# Fitting a nanobody to a DUF2141 domain-containing protein

This site on a DUF2141 domain-containing protein poses a problem of mixed chemistry. Its strands and loops offer prolines, aromatic rings and exposed backbone, interspersed with charged side chains. A binder must cover the nonpolar patches without leaving buried polar groups unpaired. All structures and binding effects here are model predictions, not experimental findings.

Target: MGLGAGLALPARAASLQLNFPDLKPVGQIAWAIHSDAAAWARRGPPLRSGVARVGSPVVVDLPAGQYGVMAYHDRNSDLKLNTLPIGLPTEPYGFSNNSRGRFGPPSWEAARFTLPAEGLQQSIRLR

Starting nanobody: QVQLVESGGGLVQPGGSLRLSCAASGITSYIDLMGWYRQAPGKQRELVARSDRYGSITYADSVKGRFTISRDNDKSTVYLQMNSLKPEDTAVYYCNILYWDGRRGWLAFSWGQGTQVTVSS

Predicted structure:
Amino acid sequence: MGLGAGLALPARAASLQLNFPDLKPVGQIAWAIHSDAAAWARRGPPLRSGVARVGSPVVVDLPAGQYGVMAYHDRNSDLKLNTLPIGLPTEPYGFSNNSRGRFGPPSWEAARFTLPAEGLQQSIRLR
Amino acid sequence: QVQLVESGGGLVQPGGSLRLSCAASGITSYIDLMGWYRQAPGKQRELVARSDRYGSITYADSVKGRFTISRDNDKSTVYLQMNSLKPEDTAVYYCNILYWDGRRGWLAFSWGQGTQVTVSS
């Protein structure tokens, strides 16, 4: 790449790494990433989702921007989700910025973070 | 309410073929993972094949080259084409999905009831 290159480049993917520390090495982690405040608030579908082994980071390439993460630890590998009456999992769970709501998931403003072009690591504690 | 309906199991001779199907209903959003697990008597349930919604596929080593997973996202259906069947493939085969549960606002898993596959001479 020469100095002063004038070509318009497409939005570059940045590396987001999610770590889920201090978990028993059993089961798996179900994780979801939202980029849309309205979807977060209305329980709409995430932008990305998946599962990860305990102890392995989740690495996702995304455009620089604003994101929110939710995850839970399926400890017994029964591949089921049980929730409390208020809609929170009965297994350990957590959100980006280690945010938590009073009577449900945290607000988008509490959970959102900026993924800069150089990438970001975030550690999310599931409890 | 999410329901998974498996079909296509049965009795087949060694070297034969079967095609399993699993149709999911009651999904209001999308399905992330669709896969097949199996459990032989006295053994733990094991992954056979799994496909994510982006086309990434995982197979157990014991079935590579013989089994092919595919999915039809428009019909919320996953298939397992099983060729060159061996007595060791005898098991109950279970469909499993990971989906977005819009009512709860979380990813959720669901299991089918299972379909018996028996490979016997």
């Amino acid at each position: 790449m020469g100095l002063g290159a004038g070509l318009a480049l497409p939005a570059r993917a940045a590396s987001l790494q999610l770590n889920f520390p201090d978990l028993k090495p059993v089961g798996q982690i179900a994780w979801a990433i939202h980029s849309d405040a309205a979807a977060w608030a209305r329980r709409g579908p995430p932008l990305r989702s998946g599962v990860a082994r305990v102890g392995s980071p989740v690495v996702v390439d995304l455009p620089a921007g604003q994101y929110g993460v939710m995850a839970y630890h399926d400890r017994n590998s029964d591949l089921k989700l049980n929730t409390l009456p208020i809609g929170l999992p009965t297994e350990p769970y957590g959100f980006s910025n280690n945010s938590r709501g009073r009577f449900g998931p945290p607000s988008w403003e509490a959970a959102r973070f900026t993924l800069p072009a150089e990438g970001l690591q975030q550690s999310i504690r599931l409890r | 309410q999410v329901q998974l309906v498996e079909s296509g199991g049965g009795l087949v001779q060694p070297g034969g073929s079967l095609r399993l199907s699993c149709a999911a209903s009651g999904i209001t959003s999308y399905i992330d993972l669709m896969g097949w697990y199996r459990q032989a008597p006295g053994k733990q349930r094991e992954l056979v094949a799994r496909s994510d919604r982006y086309g990434s596929i995982t197979y157990a080593d014991s079935v590579k080259g013989r089994f092919t997973i595919s999915r039809d996202n428009d019909k919320s259906t996953v298939y397992l084409q099983m060729n060159s069947l061996k007595p060791e493939d005898t098991a109950v085969y279970y469909c499993n999905i990971l989906y977005w549960d819009g009512r709860r606002g979380w990813l959720a898993f669901s299991w089918g009831q299972g379909t018996q596959v028996t490979v016997s001479s």

Numbering runs sequentially along each chain, without an antibody scheme. Every change is in the binder, and each mutant is built on, and compared with, the best design so far.

## R53K and R104I

Binder R53, in CDR2, grazes target P46 and L47. R104, in CDR3, lies against target T83 and hydrogen-bonds through its backbone to target R43.

The mutant is predicted to bind better and becomes the best design so far. K53 makes no lasting contact, while I104 keeps the backbone bond and touches target L81 and T83. Replacing a positive charge near R43 with a nonpolar group plausibly helps, though the two changes are not separated.

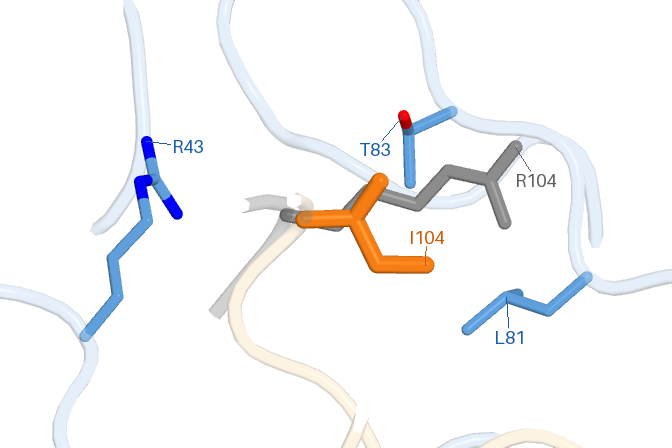
R104I near target R43, L81 and T83, with the old side chain gray, the new one orange and target residues blue. Throughout, dashed lines are the polar contacts of just the one model drawn; the text counts only contacts that most of the models share.

## Y54F

Binder Y54, in CDR2, only brushes target L47, R48 and S49.

Against the best design so far, predicted binding is superior, so F54 stays. It rests on target R48, and binder Y30 gains packing against target S49. Without its hydroxyl, the ring may settle more easily along the arginine.

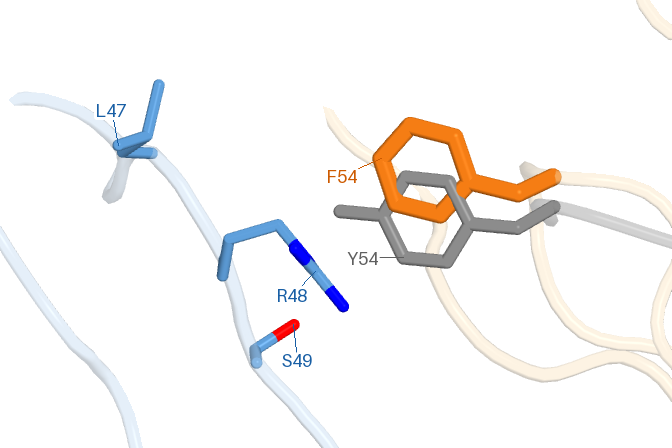
Y54F with target L47, R48 and S49.

## Y30R, R50L and L98I

Binder Y30, in CDR1, covers target P45, P46 and S49 and hydrogen-bonds to that serine. R50, in CDR2, grazes target V51, and L98, in CDR3, sits on target G50.

Modelled binding deteriorates sharply, and the mutant is dropped. No reliable pose emerges. Losing the ring over the prolines is one possible cause, but any of the changes could contribute.

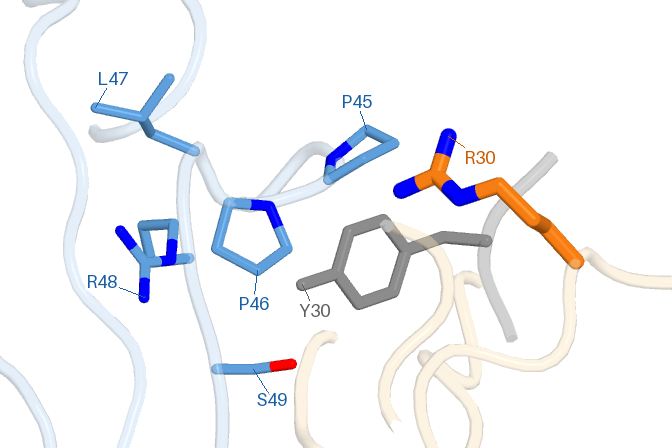
Y30R with target P45, P46, L47, R48 and S49.

## R50M, W100D and W106M

Binder R50 lightly touches target V51. In CDR3, W100 contacts target H34, R43 through P46, and M70, bonding to the backbone of R43 and G44. W106 contacts target M70, A71, Y72, P89, Y93 and F95, bonding to the backbone of G87.

This mutant is predicted to bind far worse and is discarded. Its placement is uncertain. Removing two broad indole rings probably sacrifices much nonpolar packing, though the individual costs are unknown.

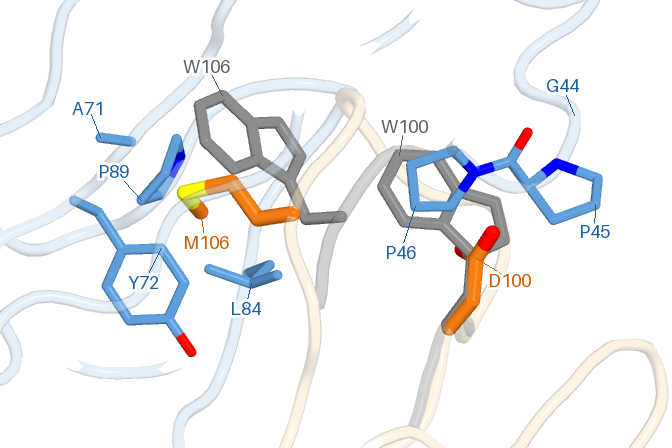
W106M and W100D overlaid on the earlier design's pose, with target G44, P45, P46, A71, Y72, L84 and P89.

## L107G

Binder L107, in CDR3, nestles against target A30, W31, A32 and S49, and its backbone hydrogen-bonds to target Y72.

Compared with the best design so far, computed binding is far inferior, so leucine stays. No dependable complex is modelled. Glycine likely leaves the leucine's space empty and may also loosen the loop.

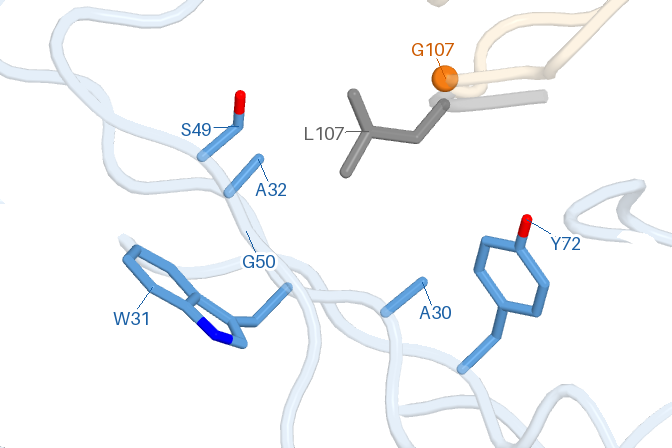
L107G with target A30, W31, A32, S49, G50 and Y72.

## L33W, W100Q and G102D

Binder L33, in CDR1, touches target V51. W100 spans target H34, M70 and the R43–P46 loop, while G102, in CDR3, skims R43.

Predicted binding falls steeply, and the changes are dropped. Without a trustworthy pose, crowding at position 33, loss of the indole and restriction of the glycine's backbone all remain possible explanations.

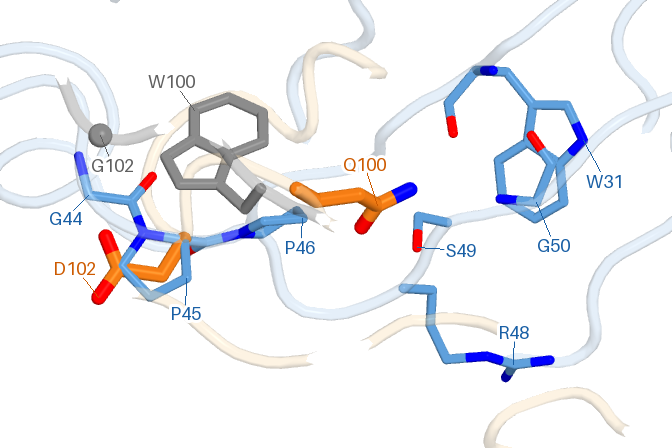
W100Q and G102D overlaid on the earlier design's pose, with target W31, G44, P45, P46, R48, S49 and G50.

## G105F and F109L

Both positions are in the binder's CDR3. G105 grazes target R43 and M70, and F109 lies on target V51.

The mutant is expected to bind much worse, and neither change is kept. The model cannot place it with confidence. A ring at 105 may crowd the loop, or leucine at 109 may cover too little surface.

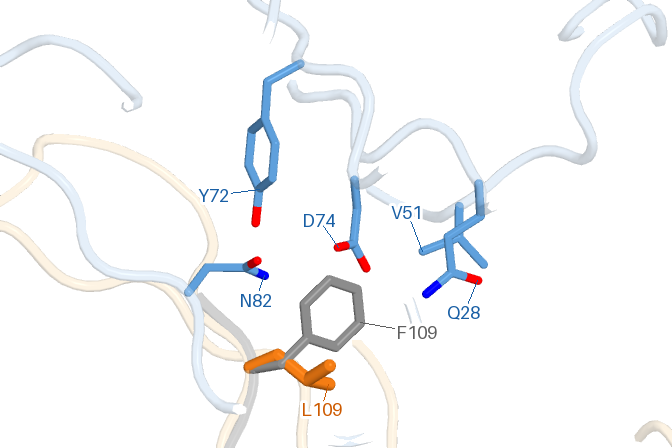
F109L overlaid on the earlier design's pose, with target Q28, V51, Y72, D74 and N82.

## Y30G and L107S

Binder Y30 covers target P45, P46 and S49, while L107 fills the space beside target A30, W31, A32 and S49.

Set against the best design so far, modelled binding is greatly inferior, and the pair is rejected. G30 has no stable contact, and S107 retains only the backbone bond to target Y72. Binder W100 also loses its hold on target H34 and G44. Binder L33, R50 and L98 gain contacts along target S49–V51, but these apparently cannot replace the lost packing.

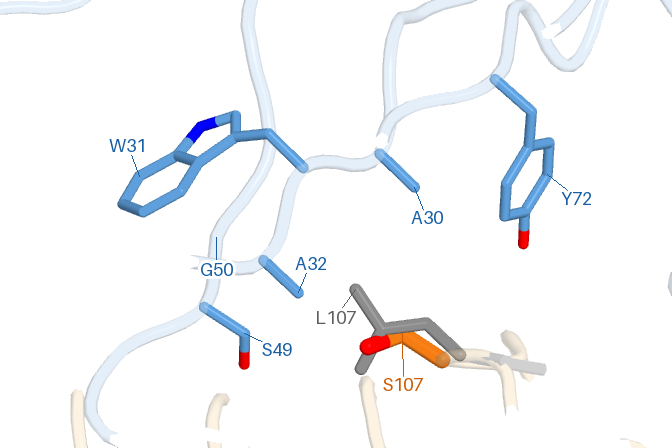
L107S with target A30, W31, A32, S49, G50 and Y72.

## Y30N

Here only binder Y30 changes, with its ring on target P45 and P46 and its hydrogen bond to S49.

Computed binding deteriorates greatly, so tyrosine remains. N30 makes no persistent contact, although binder F109 picks up target A30. Asparagine can hydrogen-bond, but probably lacks the reach and flat face that suit these prolines.

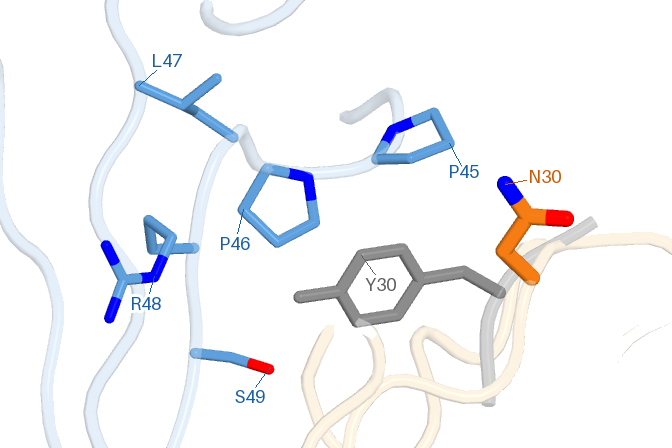
Y30N with target P45, P46, L47, R48 and S49.

## L33I

Binder L33 rests against target V51.

The mutant is predicted to bind worse and is set aside. I33 touches target G50 instead, and binder Y30 loses its packing on target S49. Isoleucine has leucine's volume but branches nearer the backbone, which may shift how CDR1 sits.

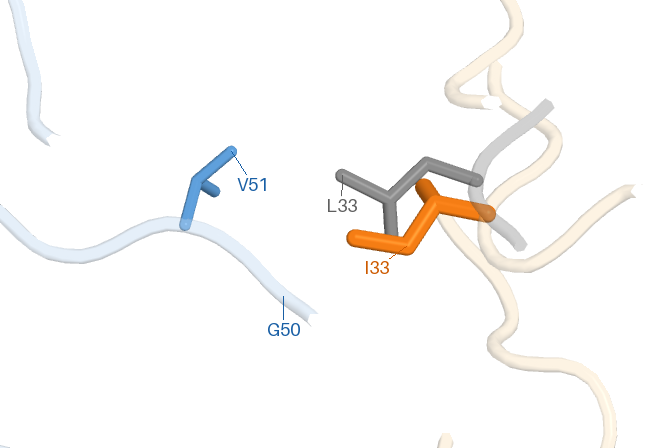
L33I with target G50 and V51.

## L98V

Binder L98 lies over target G50.

Relative to the best design so far, predicted binding is far inferior, and leucine is retained. No credible pose is found. Glycine offers no side chain to meet halfway, so the shorter valine may fail to reach the strand. Early branching, shared with the isoleucine tried before, could also matter.

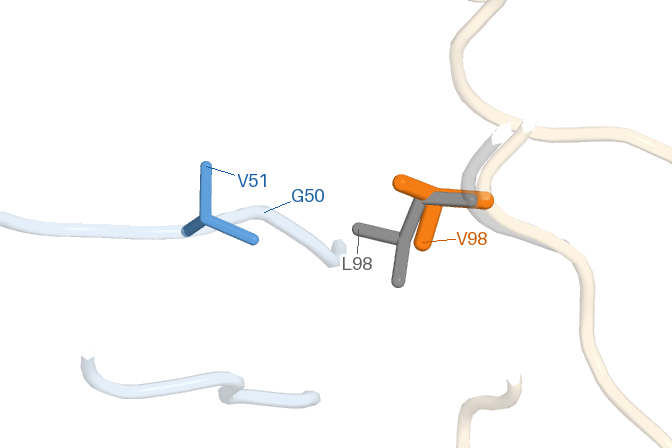
L98V with target G50 and V51.

## W100E

Binder W100 packs between target H34, M70 and the R43–P46 loop, hydrogen-bonding to that loop's backbone.

Modelled binding drops severely, and the change is discarded. The pose is unresolved. Glutamate might pair with target R43, but this largely uncharged surface seems to need the broad indole, consistent with the mutants carrying aspartate or glutamine here.

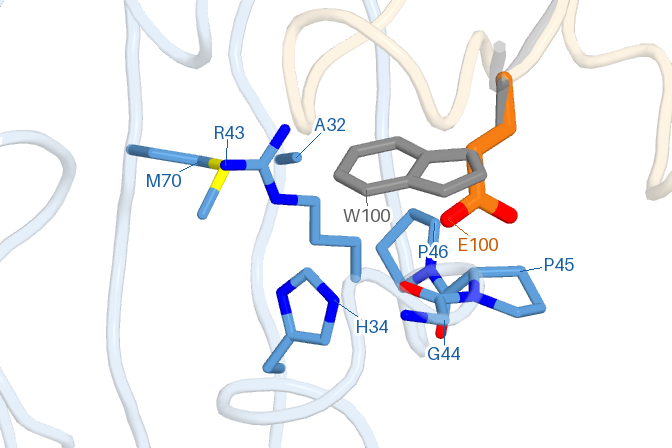
W100E overlaid on the earlier design's pose, with target A32, H34, R43, G44, P45, P46 and M70.

## D32S

Binder D32, in CDR1, presses against target S49 and hydrogen-bonds to it and to the backbone of G50.

The mutant is predicted to bind better and becomes the best design so far. S32 bonds to both the side chain and backbone of target S49. Binder I104 regains target T83, F109 reaches target Q28, and framework W111 trades packing on target L79 for a bond to the S77 backbone. A neutral hydroxyl probably pairs with the strand at a lower cost in shed water than a carboxylate.

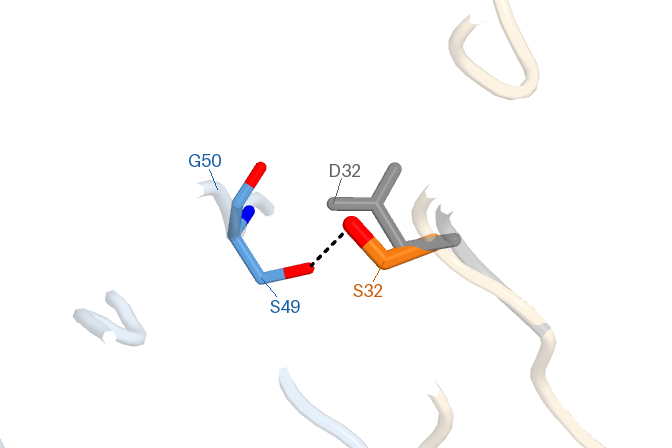
D32S with target S49 and G50.

## Y30N, L33Y and F109K

Binder Y30 covers target P45, P46 and S49, and L33 touches target V51. F109 now contacts target Q28, A30, V51 and D74.

Against the best design so far, computed binding is much poorer, so all three changes are dropped. No convincing pose results. Y30N was already costly alone, so this says little about tyrosine at 33 or whether lysine could pair with target D74.

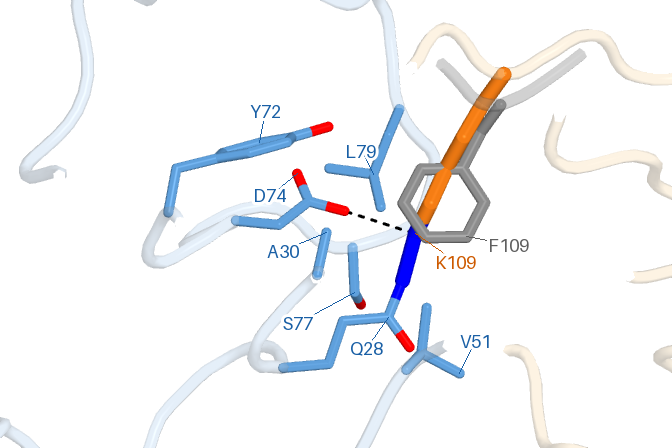
F109K with target Q28, A30, V51, Y72, D74, S77 and L79.

## T28I, K53R and I57P

Binder T28, in CDR1, and K53 and I57, in CDR2, have no sustained contact with the target.

Predicted binding improves, and all three changes are carried forward. The new residues make no lasting contact either, while binder W111 returns to target L79 and loses its S77 bond. The contacts do not explain the gain, though proline might stiffen CDR2.

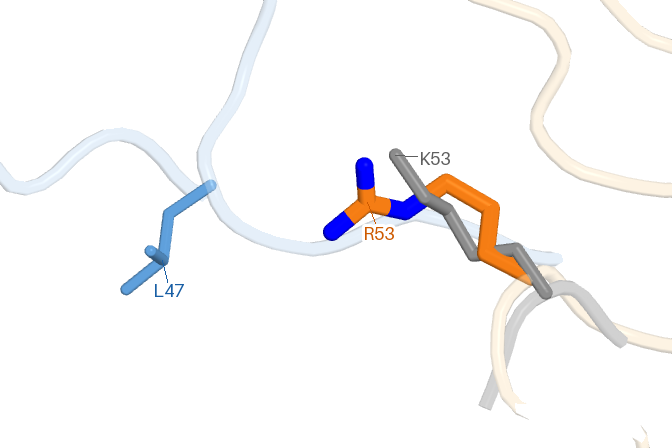
K53R with target L47.

## Y30S

Binder Y30 still lies on target P45, P46 and S49, hydrogen-bonding to the serine.

The mutant is predicted to bind far worse and is not kept. S30 makes no stable contact. Binder R53 gains a bond to the target L47 backbone and F109 gains target A30, evidently without compensating. As with asparagine, a small polar group seems unable to replace the ring.

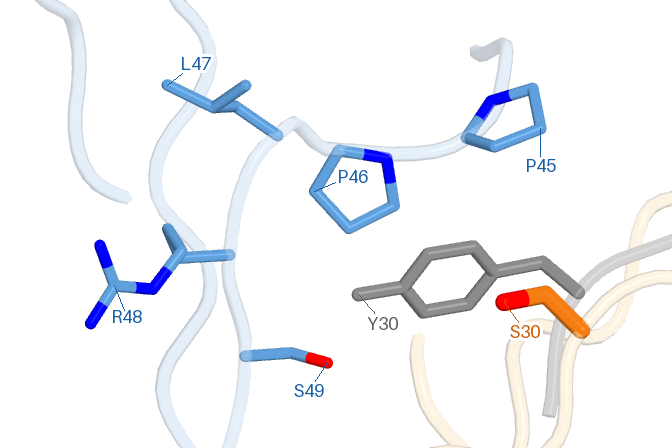
Y30S with target P45, P46, L47, R48 and S49.

## The best design overall

The best design carries T28I, D32S, Y54F, I57P and R104I, with position 53 restored to arginine. It is predicted to bind far better than the start, with a confidently modelled interface.

Final nanobody: QVQLVESGGGLVQPGGSLRLSCAASGIISYISLMGWYRQAPGKQRELVARSDRFGSPTYADSVKGRFTISRDNDKSTVYLQMNSLKPEDTAVYYCNILYWDGRIGWLAFSWGQGTQVTVSS

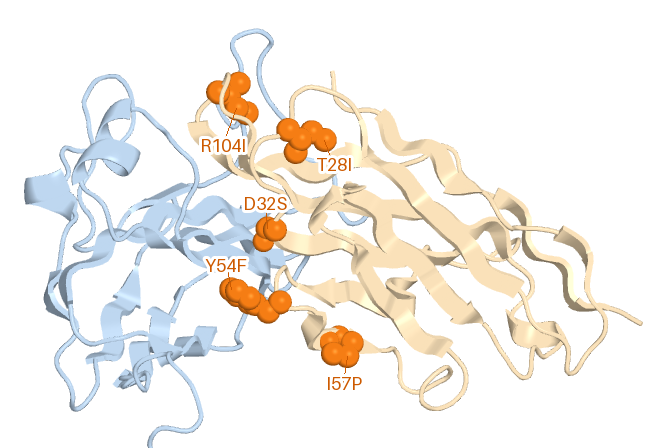
The whole final complex, with the target pale blue, the binder pale orange and side chains differing from the start as orange spheres.

## What this target wants

The predictions favor large aromatics at binder positions 30 and 100, against the target's P45–P46 loop. They favor leucines at 33 and 98 along target G50–V51, and at 107 beside target A30–A32. Binder W106, on the patch around target Y72 and F95, and F109, on target V51, also carry the interface, though neither was changed alone.

A small neutral hydroxyl at binder position 32 suits target S49, and phenylalanine is preferred to tyrosine at 54. Isoleucine at 104 preserves the backbone bond to target R43, but its own benefit was never isolated.

The predictions argue against small polar residues at 30, an acid at 100, and stripping the side chain from 107. Even conservative replacements of leucine at 33 and 98 are disfavored, suggesting that shape matters here as much as hydrophobicity.